User: The target is a DUF924 family protein from Salinivibrio kushneri, and the binder is a 79-residue minibinder.

Target sequence: MTALCKAGLAKGDDQALTPLQRVFFYLPLEHAEEETDQEEALFRFDQLRQQVSGEATAWYQQCFDYAHQHYDIIATFGRFPHRNAVMGRLSTPEERLWLSETDQHFGQG

Starting binder: SEKDFLREALRKAHEDSKVLYEKLERNGRLTESEFALLASSASLARIVRFHAPKYFDEFSDEDKRAYREIMRMFRENGQ

Predicted complex (target, then binder):
């Protein structure tokens, strides 16, 4: 999914899509545990929110804010700590503290 | 149409989730990229459900069930 999205971006395939369709096209990037993919997601959602207008602006701002939240986690830890248990990865002390304090958005059951 | 796009996106997300769930049962684990796809599929399903409710409310019972299955799989595997 991420590799296919990146290939499509290189060819400009997203430029023919509606703003809503672009959200779905970019979505895999913000779920990748790669900082460069996260940076791309943040850039694309930022561009998207600037291109829309009227009543829809608040929705696309939320899309950007969500992408920013994912980016911040990867910038901090290099991975999503809430995936550690399922992926068989040991959490660092810093990740365990973050998990205990945050407890919410991504993967909270 | 936009409704058709969203219905097909939901169906694709459901199919991807089923494939990944079957692999998880078989192998006991997913790779990083496979988990990213599962999480992305869950995000897509939530977008369809809560940001396009007019279209979702008109979907078939099968497609509405697909949403519930995606969310169940993600909650069980997305921790």
């Amino acid at each position: 999914m991420t590799a296919l999205c990146k290939a499509g971006l290189a060819k400009g395939d997203d430029q023919a899509l509606t703003p809503l369709q672009r959200v779905f096209f970019y979505l895999p990037l913000e779920h990748a545990e790669e900082e460069t993919d996260q940076e791309e997601a943040l850039f694309r959602f930022d561009q998207l929110r600037q291109q829309v207008s009227g009543e829809a602006t608040a929705w696309y701002q939320q899309c950007f804010d969500y992408a920013h939240q994912h980016y911040d986690i990867i910038a901090t830890f290099g991975r999503f700590p809430h995936r550690n248990a399922v992926m068989g990865r040991l959490s660092t002390p810093e990740e365990r503290l973050w998990l205990s304090e945050t407890d919410q958005h991504f993967g909270q059951g | 149409s936009e409704k058709d796009f969203l219905r097909e996106a939901l169906r694709k997300a459901h199919e991807d989730s089923k494939v990944l769930y079957e692999k998880l049962e078989r192998n006991g684990r997913l790779t990083e990229s496979e988990f990213a796809l599962l999480a992305s599929s869950a995000s897509l399903a939530r977008i369809v459900r809560f940001h396009a409710p007019k279209y979702f409310d008109e979907f078939s019972d099968e497609d509405k069930r697909a949403y519930r299955e995606i969310m169940r799989m993600f909650r069980e595997n997305g921790q």

What is the site like?

Reply: It is mostly helical. Target residues L20, F24, L27 and W59 offer hydrophobic surface, E30, H31 and Y66 offer polar groups, and R83, V86 and M87 form a mixed patch. The binder meets the site with helices 1 and 2. All structures and outcomes here are computed predictions, untested by experiment.

User: Take the starting binder as the parent, the best design so far. What does the substitution F35Y do?

Reply: F35, in helix 2, rests against target R83 and V86. Predicted affinity is about the same with tyrosine, so the parent stays. The new ring touches the same two residues.

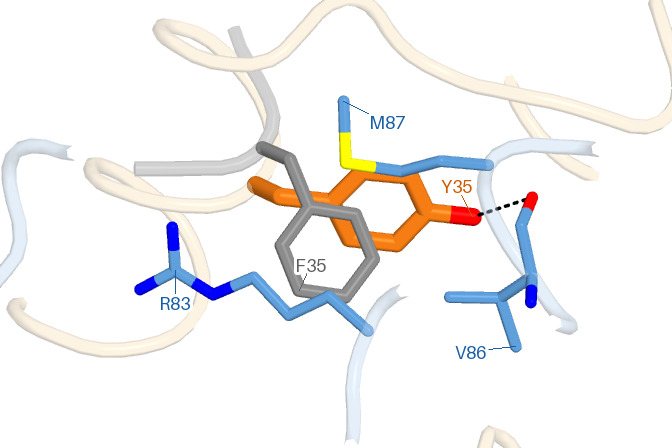
Binder F35Y beside target R83, V86 and M87, with the old side chain gray, the new one orange and target residues blue. Each close-up shows one of several predicted models, with close polar atoms joined by dashes; a bond that most other predictions lack is treated as absent in the text.

User: What about R75M?

Reply: R75, in helix 4, only grazes target G109. The variant is less likely to bind, by the model, and has no reliable bound structure. Losing the charge may matter, but so faint a contact explains little.

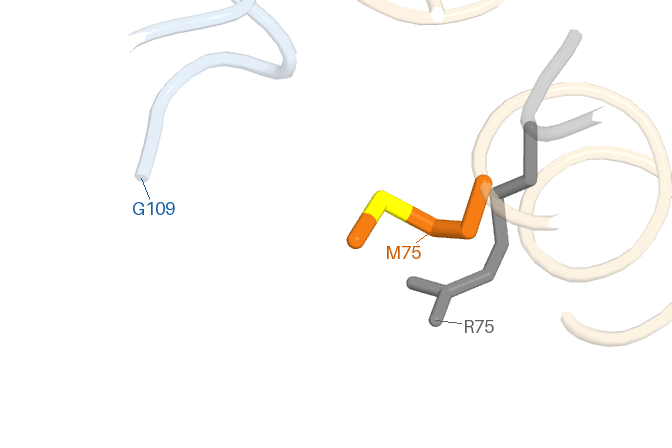
Binder R75M with target G109.

User: And I47S?

Reply: I47, in helix 2, lies against target F24, L27 and W59. Predicted affinity decreases, and the binder cannot be placed with confidence. A small, polar serine probably covers this hydrophobic patch poorly.

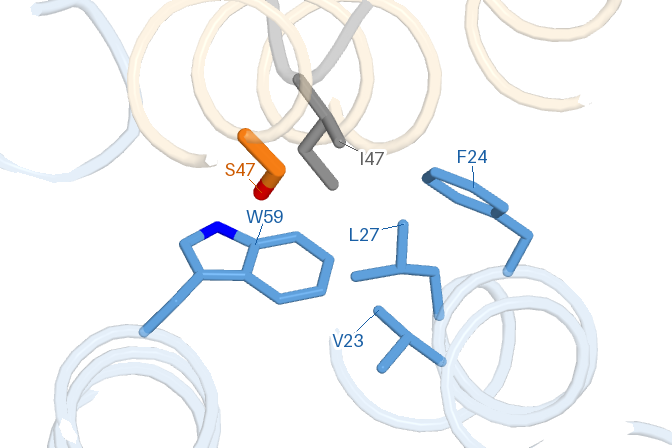
Binder I47S with target V23, F24, L27 and W59.

User: How does S43D fare?

Reply: S43, in helix 2, hydrogen-bonds to target H31. Predicted affinity increases, and this variant becomes the parent. D43 hydrogen-bonds to both H31 and Y66 of the target and nestles against its L27 and Y66. Elsewhere, binder E32 gains a salt bridge with target R83, while binder S40 loses contact with target H31. The added interactions seem to outweigh having the like charge of target E30 nearby.

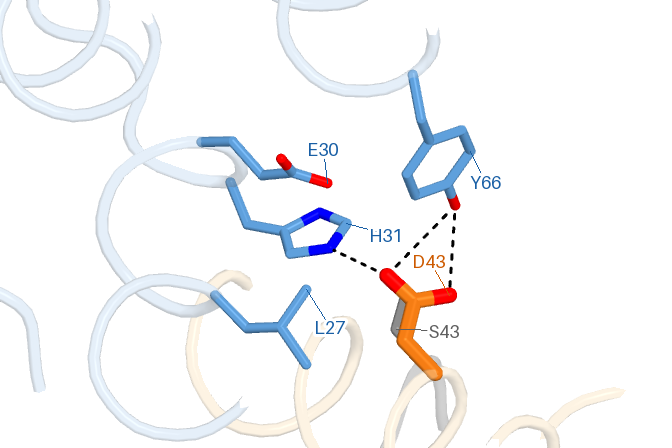
Binder S43D with target L27, E30, H31 and Y66.

User: What happens with N77H?

Reply: N77, in helix 4, just brushes target V86. Predicted affinity hardly moves, and the substitution is not kept. Histidine finds no lasting partner, although binder E2 gains a hydrogen bond to target T18.

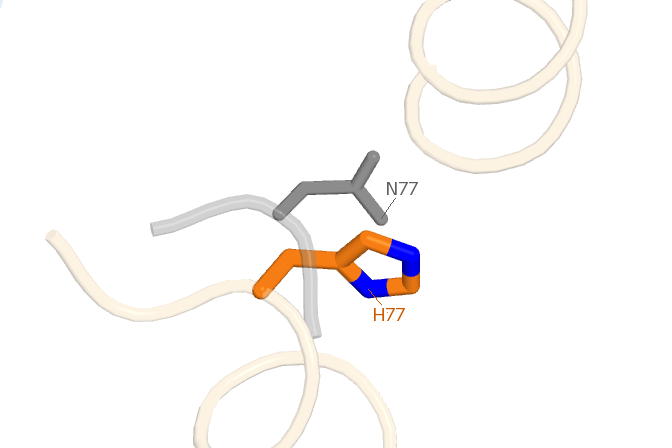
Binder N77H, with no target residue near enough to draw.

User: And L44P?

Reply: L44, in helix 2, touches target F24. By the model, the variant is far less likely to bind. No dependable complex emerges, plausibly because proline lacks the backbone amide hydrogen a helix needs and distorts the main interface helix.

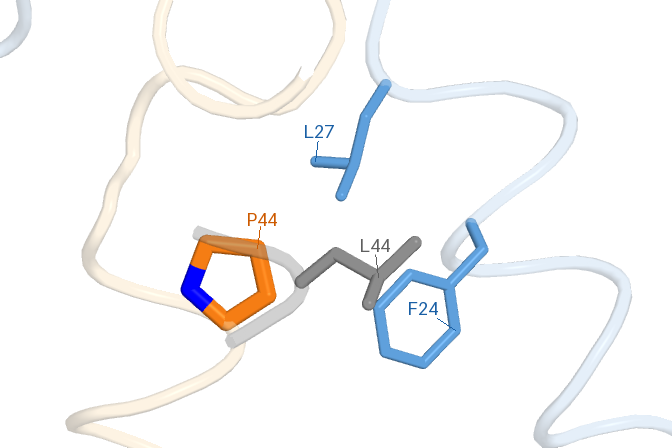
Binder L44P with target F24 and L27.

User: What does R29V do?

Reply: R29 sits in a binder loop and hydrogen-bonds to the backbone of target M87. Predicted affinity is essentially unchanged, and the parent stays. Valine makes no persistent contact, which suggests that the bond contributes little.

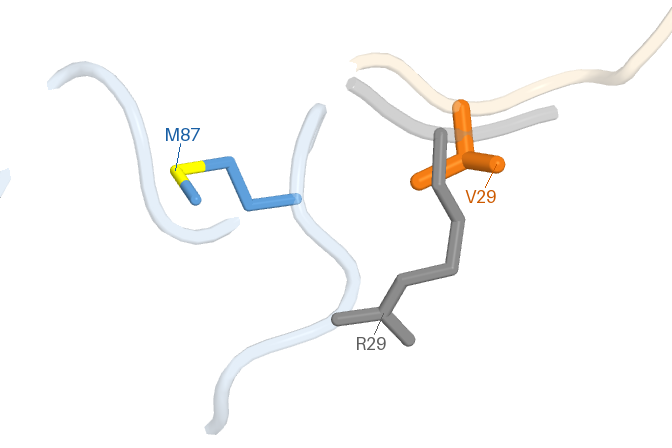
Binder R29V with target M87.

User: How about A36Y?

Reply: A36, in helix 2, sits against target H31. There is a large decrease in predicted affinity, with no convincing bound arrangement. A spot that fits a methyl group probably has no room for an aromatic ring.

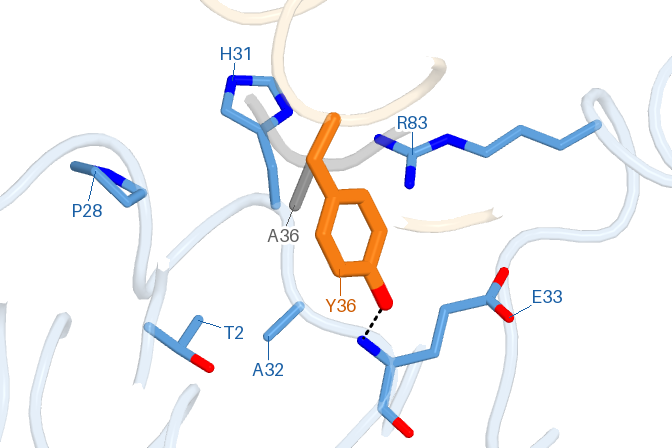
Binder A36Y with target T2, P28, H31, A32, E33 and R83.

User: What does F35Y do now that the parent carries S43D?

Reply: Here F35 touches target R83, V86 and M87. The variant is more likely to bind, by the model, making F35Y/S43D the parent. Tyrosine keeps all three contacts and adds a hydrogen bond to the backbone of target V86. Since the same substitution made no clear difference earlier, S43D may seat the binder so that the hydroxyl can reach a partner.

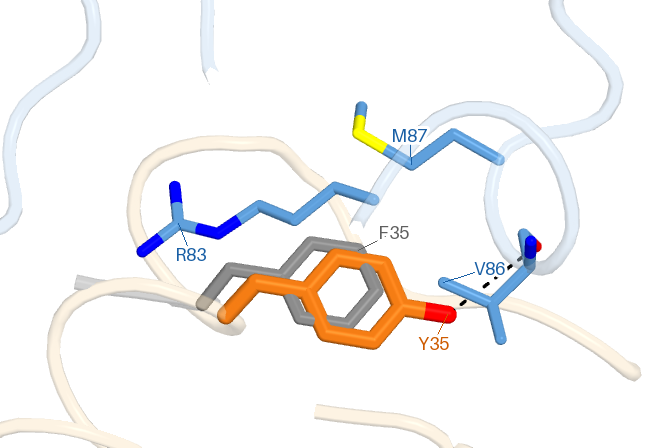
Binder F35Y with target R83, V86 and M87.

User: And R75K?

Reply: In this parent, R75 has no stable contact with the target. Predicted affinity stays level, and arginine is retained. Lysine has no stable contact either. Its tolerance, unlike that of methionine in the starting binder, hints that positive charge is useful here.

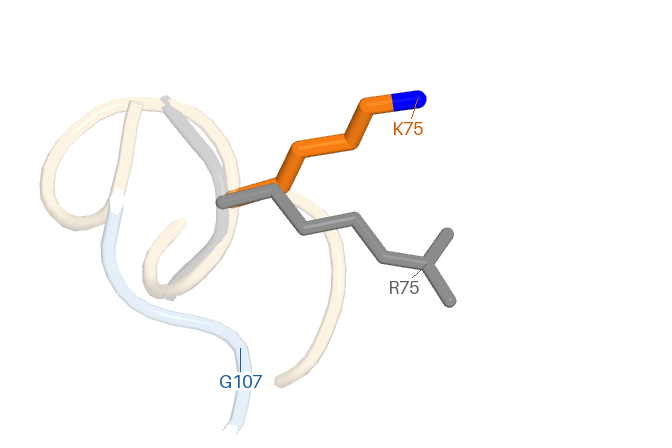
Binder R75K with target G107.

User: What about R46K?

Reply: R46, in helix 2, hydrogen-bonds to the backbone of target F106. The variant is about as likely to bind, by the model, and is not adopted. Lysine leans on target G107 instead, apparently an even trade.

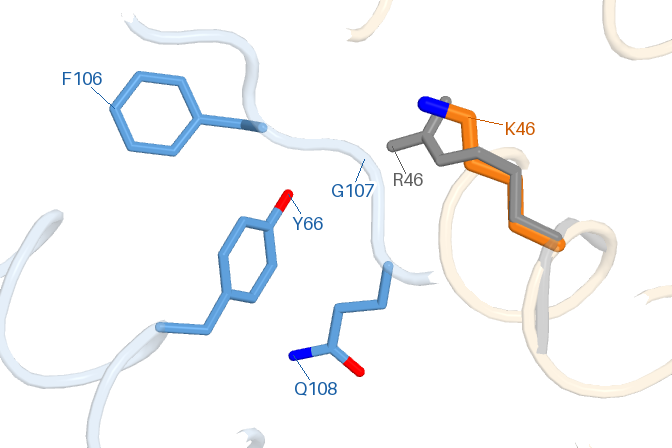
Binder R46K with target Y66, F106, G107 and Q108.

User: How does A39S fare?

Reply: A39, in helix 2, contacts target H31. With serine, predicted affinity decreases. The contact remains, so the cause is unclear, though partly burying a hydroxyl without a new hydrogen bond could be costly.

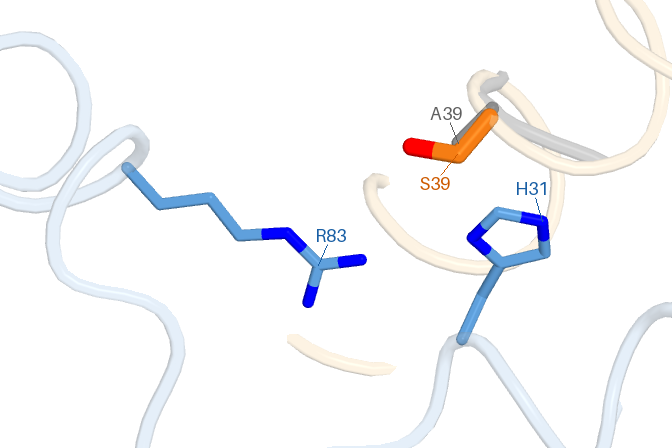
Binder A39S with target H31 and R83.

User: And H51F?

Reply: H51, in helix 2, both touches and hydrogen-bonds to target W59 in this parent. Predicted affinity decreases sharply. Phenylalanine still meets that tryptophan but cannot form the bond. Binder Y35 also loses target M87, while binder E2 gains contact with target L20. The loss of histidine's polar ring is a plausible cause.

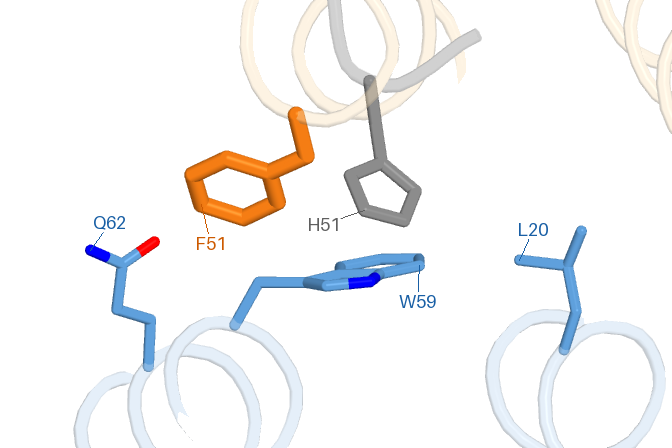
Binder H51F with target L20, W59 and Q62.

User: What happens with I47L?

Reply: I47 now rests on target F24 and W59. The variant is much less likely to bind, by the model. Leucine touches both, and binder E2 gains target L20, so the contacts do not explain the result. Together with I47S, it suggests that isoleucine's shape matters as well as its hydrophobicity.

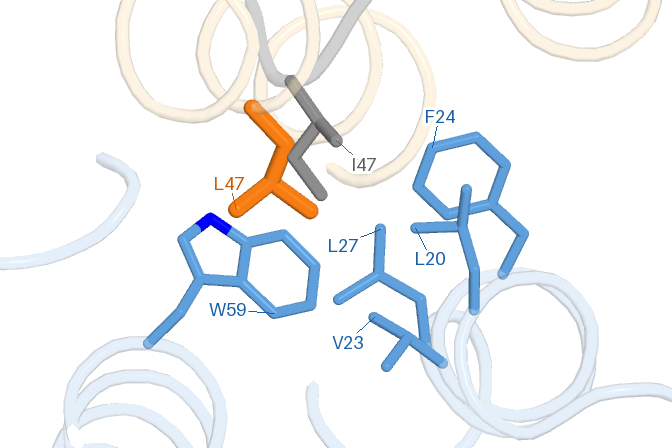
Binder I47L with target L20, V23, F24, L27 and W59.

User: What about L6I?

Reply: L6, in helix 1, lies against target L20 and F24. Predicted affinity decreases greatly, and the binder's placement becomes uncertain. Isoleucine branches closer to the backbone, which may spoil the fit or strain the helix.

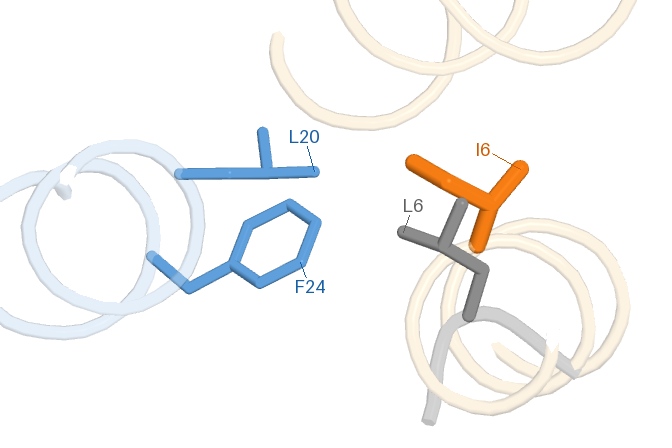
Binder L6I with target L20 and F24.

User: And F5Q?

Reply: F5, in helix 1, presses against target Q21 and F24. By the model, this variant is far less likely to bind. Glutamine only skims target T18 and Q21, and binder V48 loses contact with target F24. A flexible, polar amide seems a poor replacement for the broad ring.

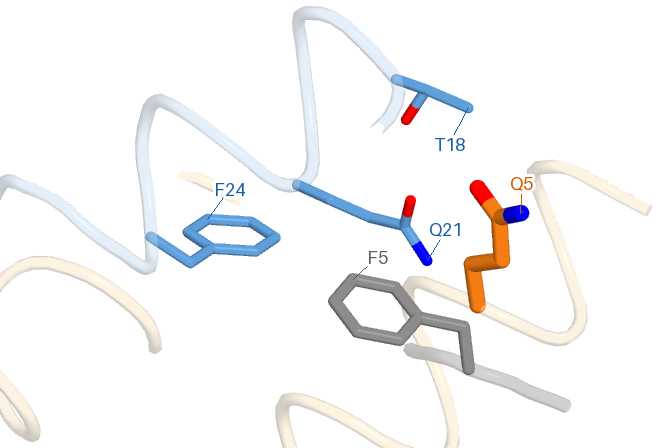
Binder F5Q with target T18, Q21 and F24.

User: How about F5L?

Reply: This replaces the same ring against target Q21 and F24. Predicted affinity again decreases steeply. Leucine reaches target Q21, but neither it nor binder V48 holds target F24. Hydrophobicity alone appears insufficient, and both variants point to a need for phenylalanine's size or aromatic face.

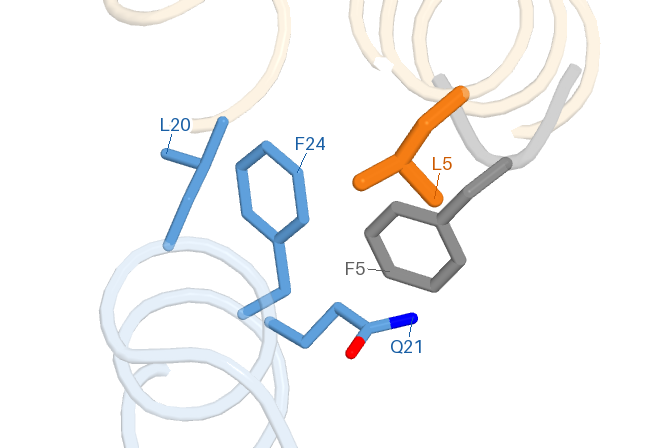
Binder F5L with target L20, Q21 and F24.

User: What does L44A do?

Reply: L44 still contacts target F24. Predicted affinity increases, and the parent becomes F35Y/S43D/L44A. Alanine keeps that contact, and binder E2 gains one with target L20. A smaller side chain may let the surfaces settle together, and alanine, unlike proline, favors a helix.

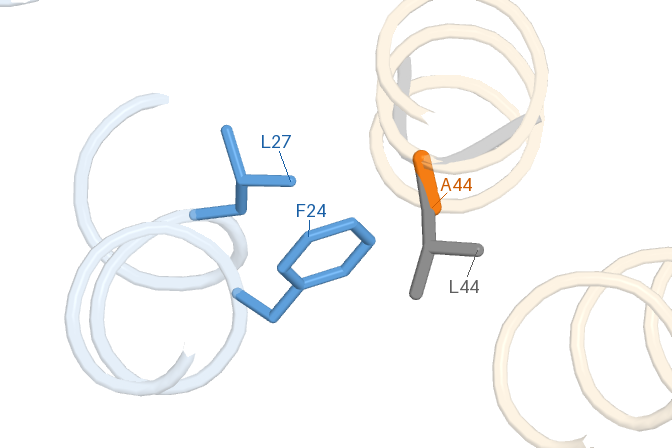
Binder L44A with target F24 and L27.

User: And V48I?

Reply: V48, in helix 2, also touches target F24. The variant is less likely to bind, by the model, so valine stays. Isoleucine keeps the contact and binder E2 gains a hydrogen bond to target T18, but binder A9 loses target F24. The extra bulk may crowd the residues around that ring.

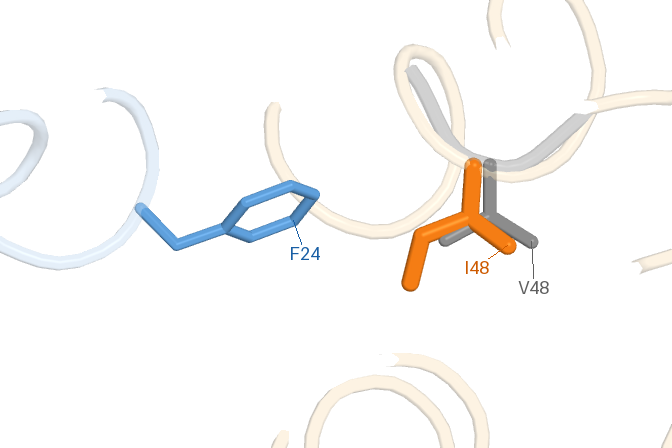
Binder V48I with target F24.

User: Which design is best overall?

Reply: It is F35Y/S43D/L44A, which has a confidently predicted interface and is far more likely to bind than the start, by the model.

Its sequence: SEKDFLREALRKAHEDSKVLYEKLERNGRLTESEYALLASSADAARIVRFHAPKYFDEFSDEDKRAYREIMRMFRENGQ

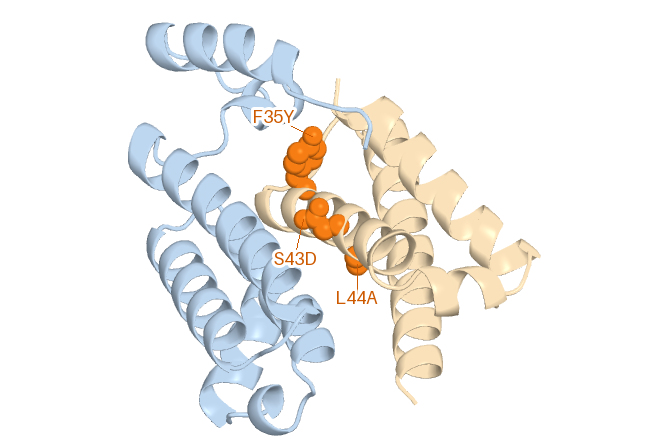
The whole final complex, with the target pale blue, the binder pale orange and the F35Y/S43D/L44A side chains as orange spheres.

User: What does this target want from a binder?

Reply: The predictions favor a closely fitted hydrophobic cluster around target F24, made of the binder's aromatic F5, aliphatic L6, I47 and V48, and small A9 and A44. Shape appears critical, since even exchanging leucine and isoleucine at binder position 6 or 47 greatly lowers predicted affinity.

Around target H31, they favor alanine at binder positions 36 and 39, and aspartate at 43, which also hydrogen-bonds to target Y66. Histidine at binder position 51 suits target W59. With binder D43 present, tyrosine at 35 is preferred against target R83 and V86. The hydrogen bonds of binder Y35 and H51 are absent from the final model, so their role is less certain.

The predictions argue against proline at binder position 44, extra bulk at 36 or 48, polar replacements at 5, 39 or 47, leucine at 5 and phenylalanine at 51. Binder positions 29, 46 and 77 tolerate the substitutions tried, while 75 seems best left positively charged.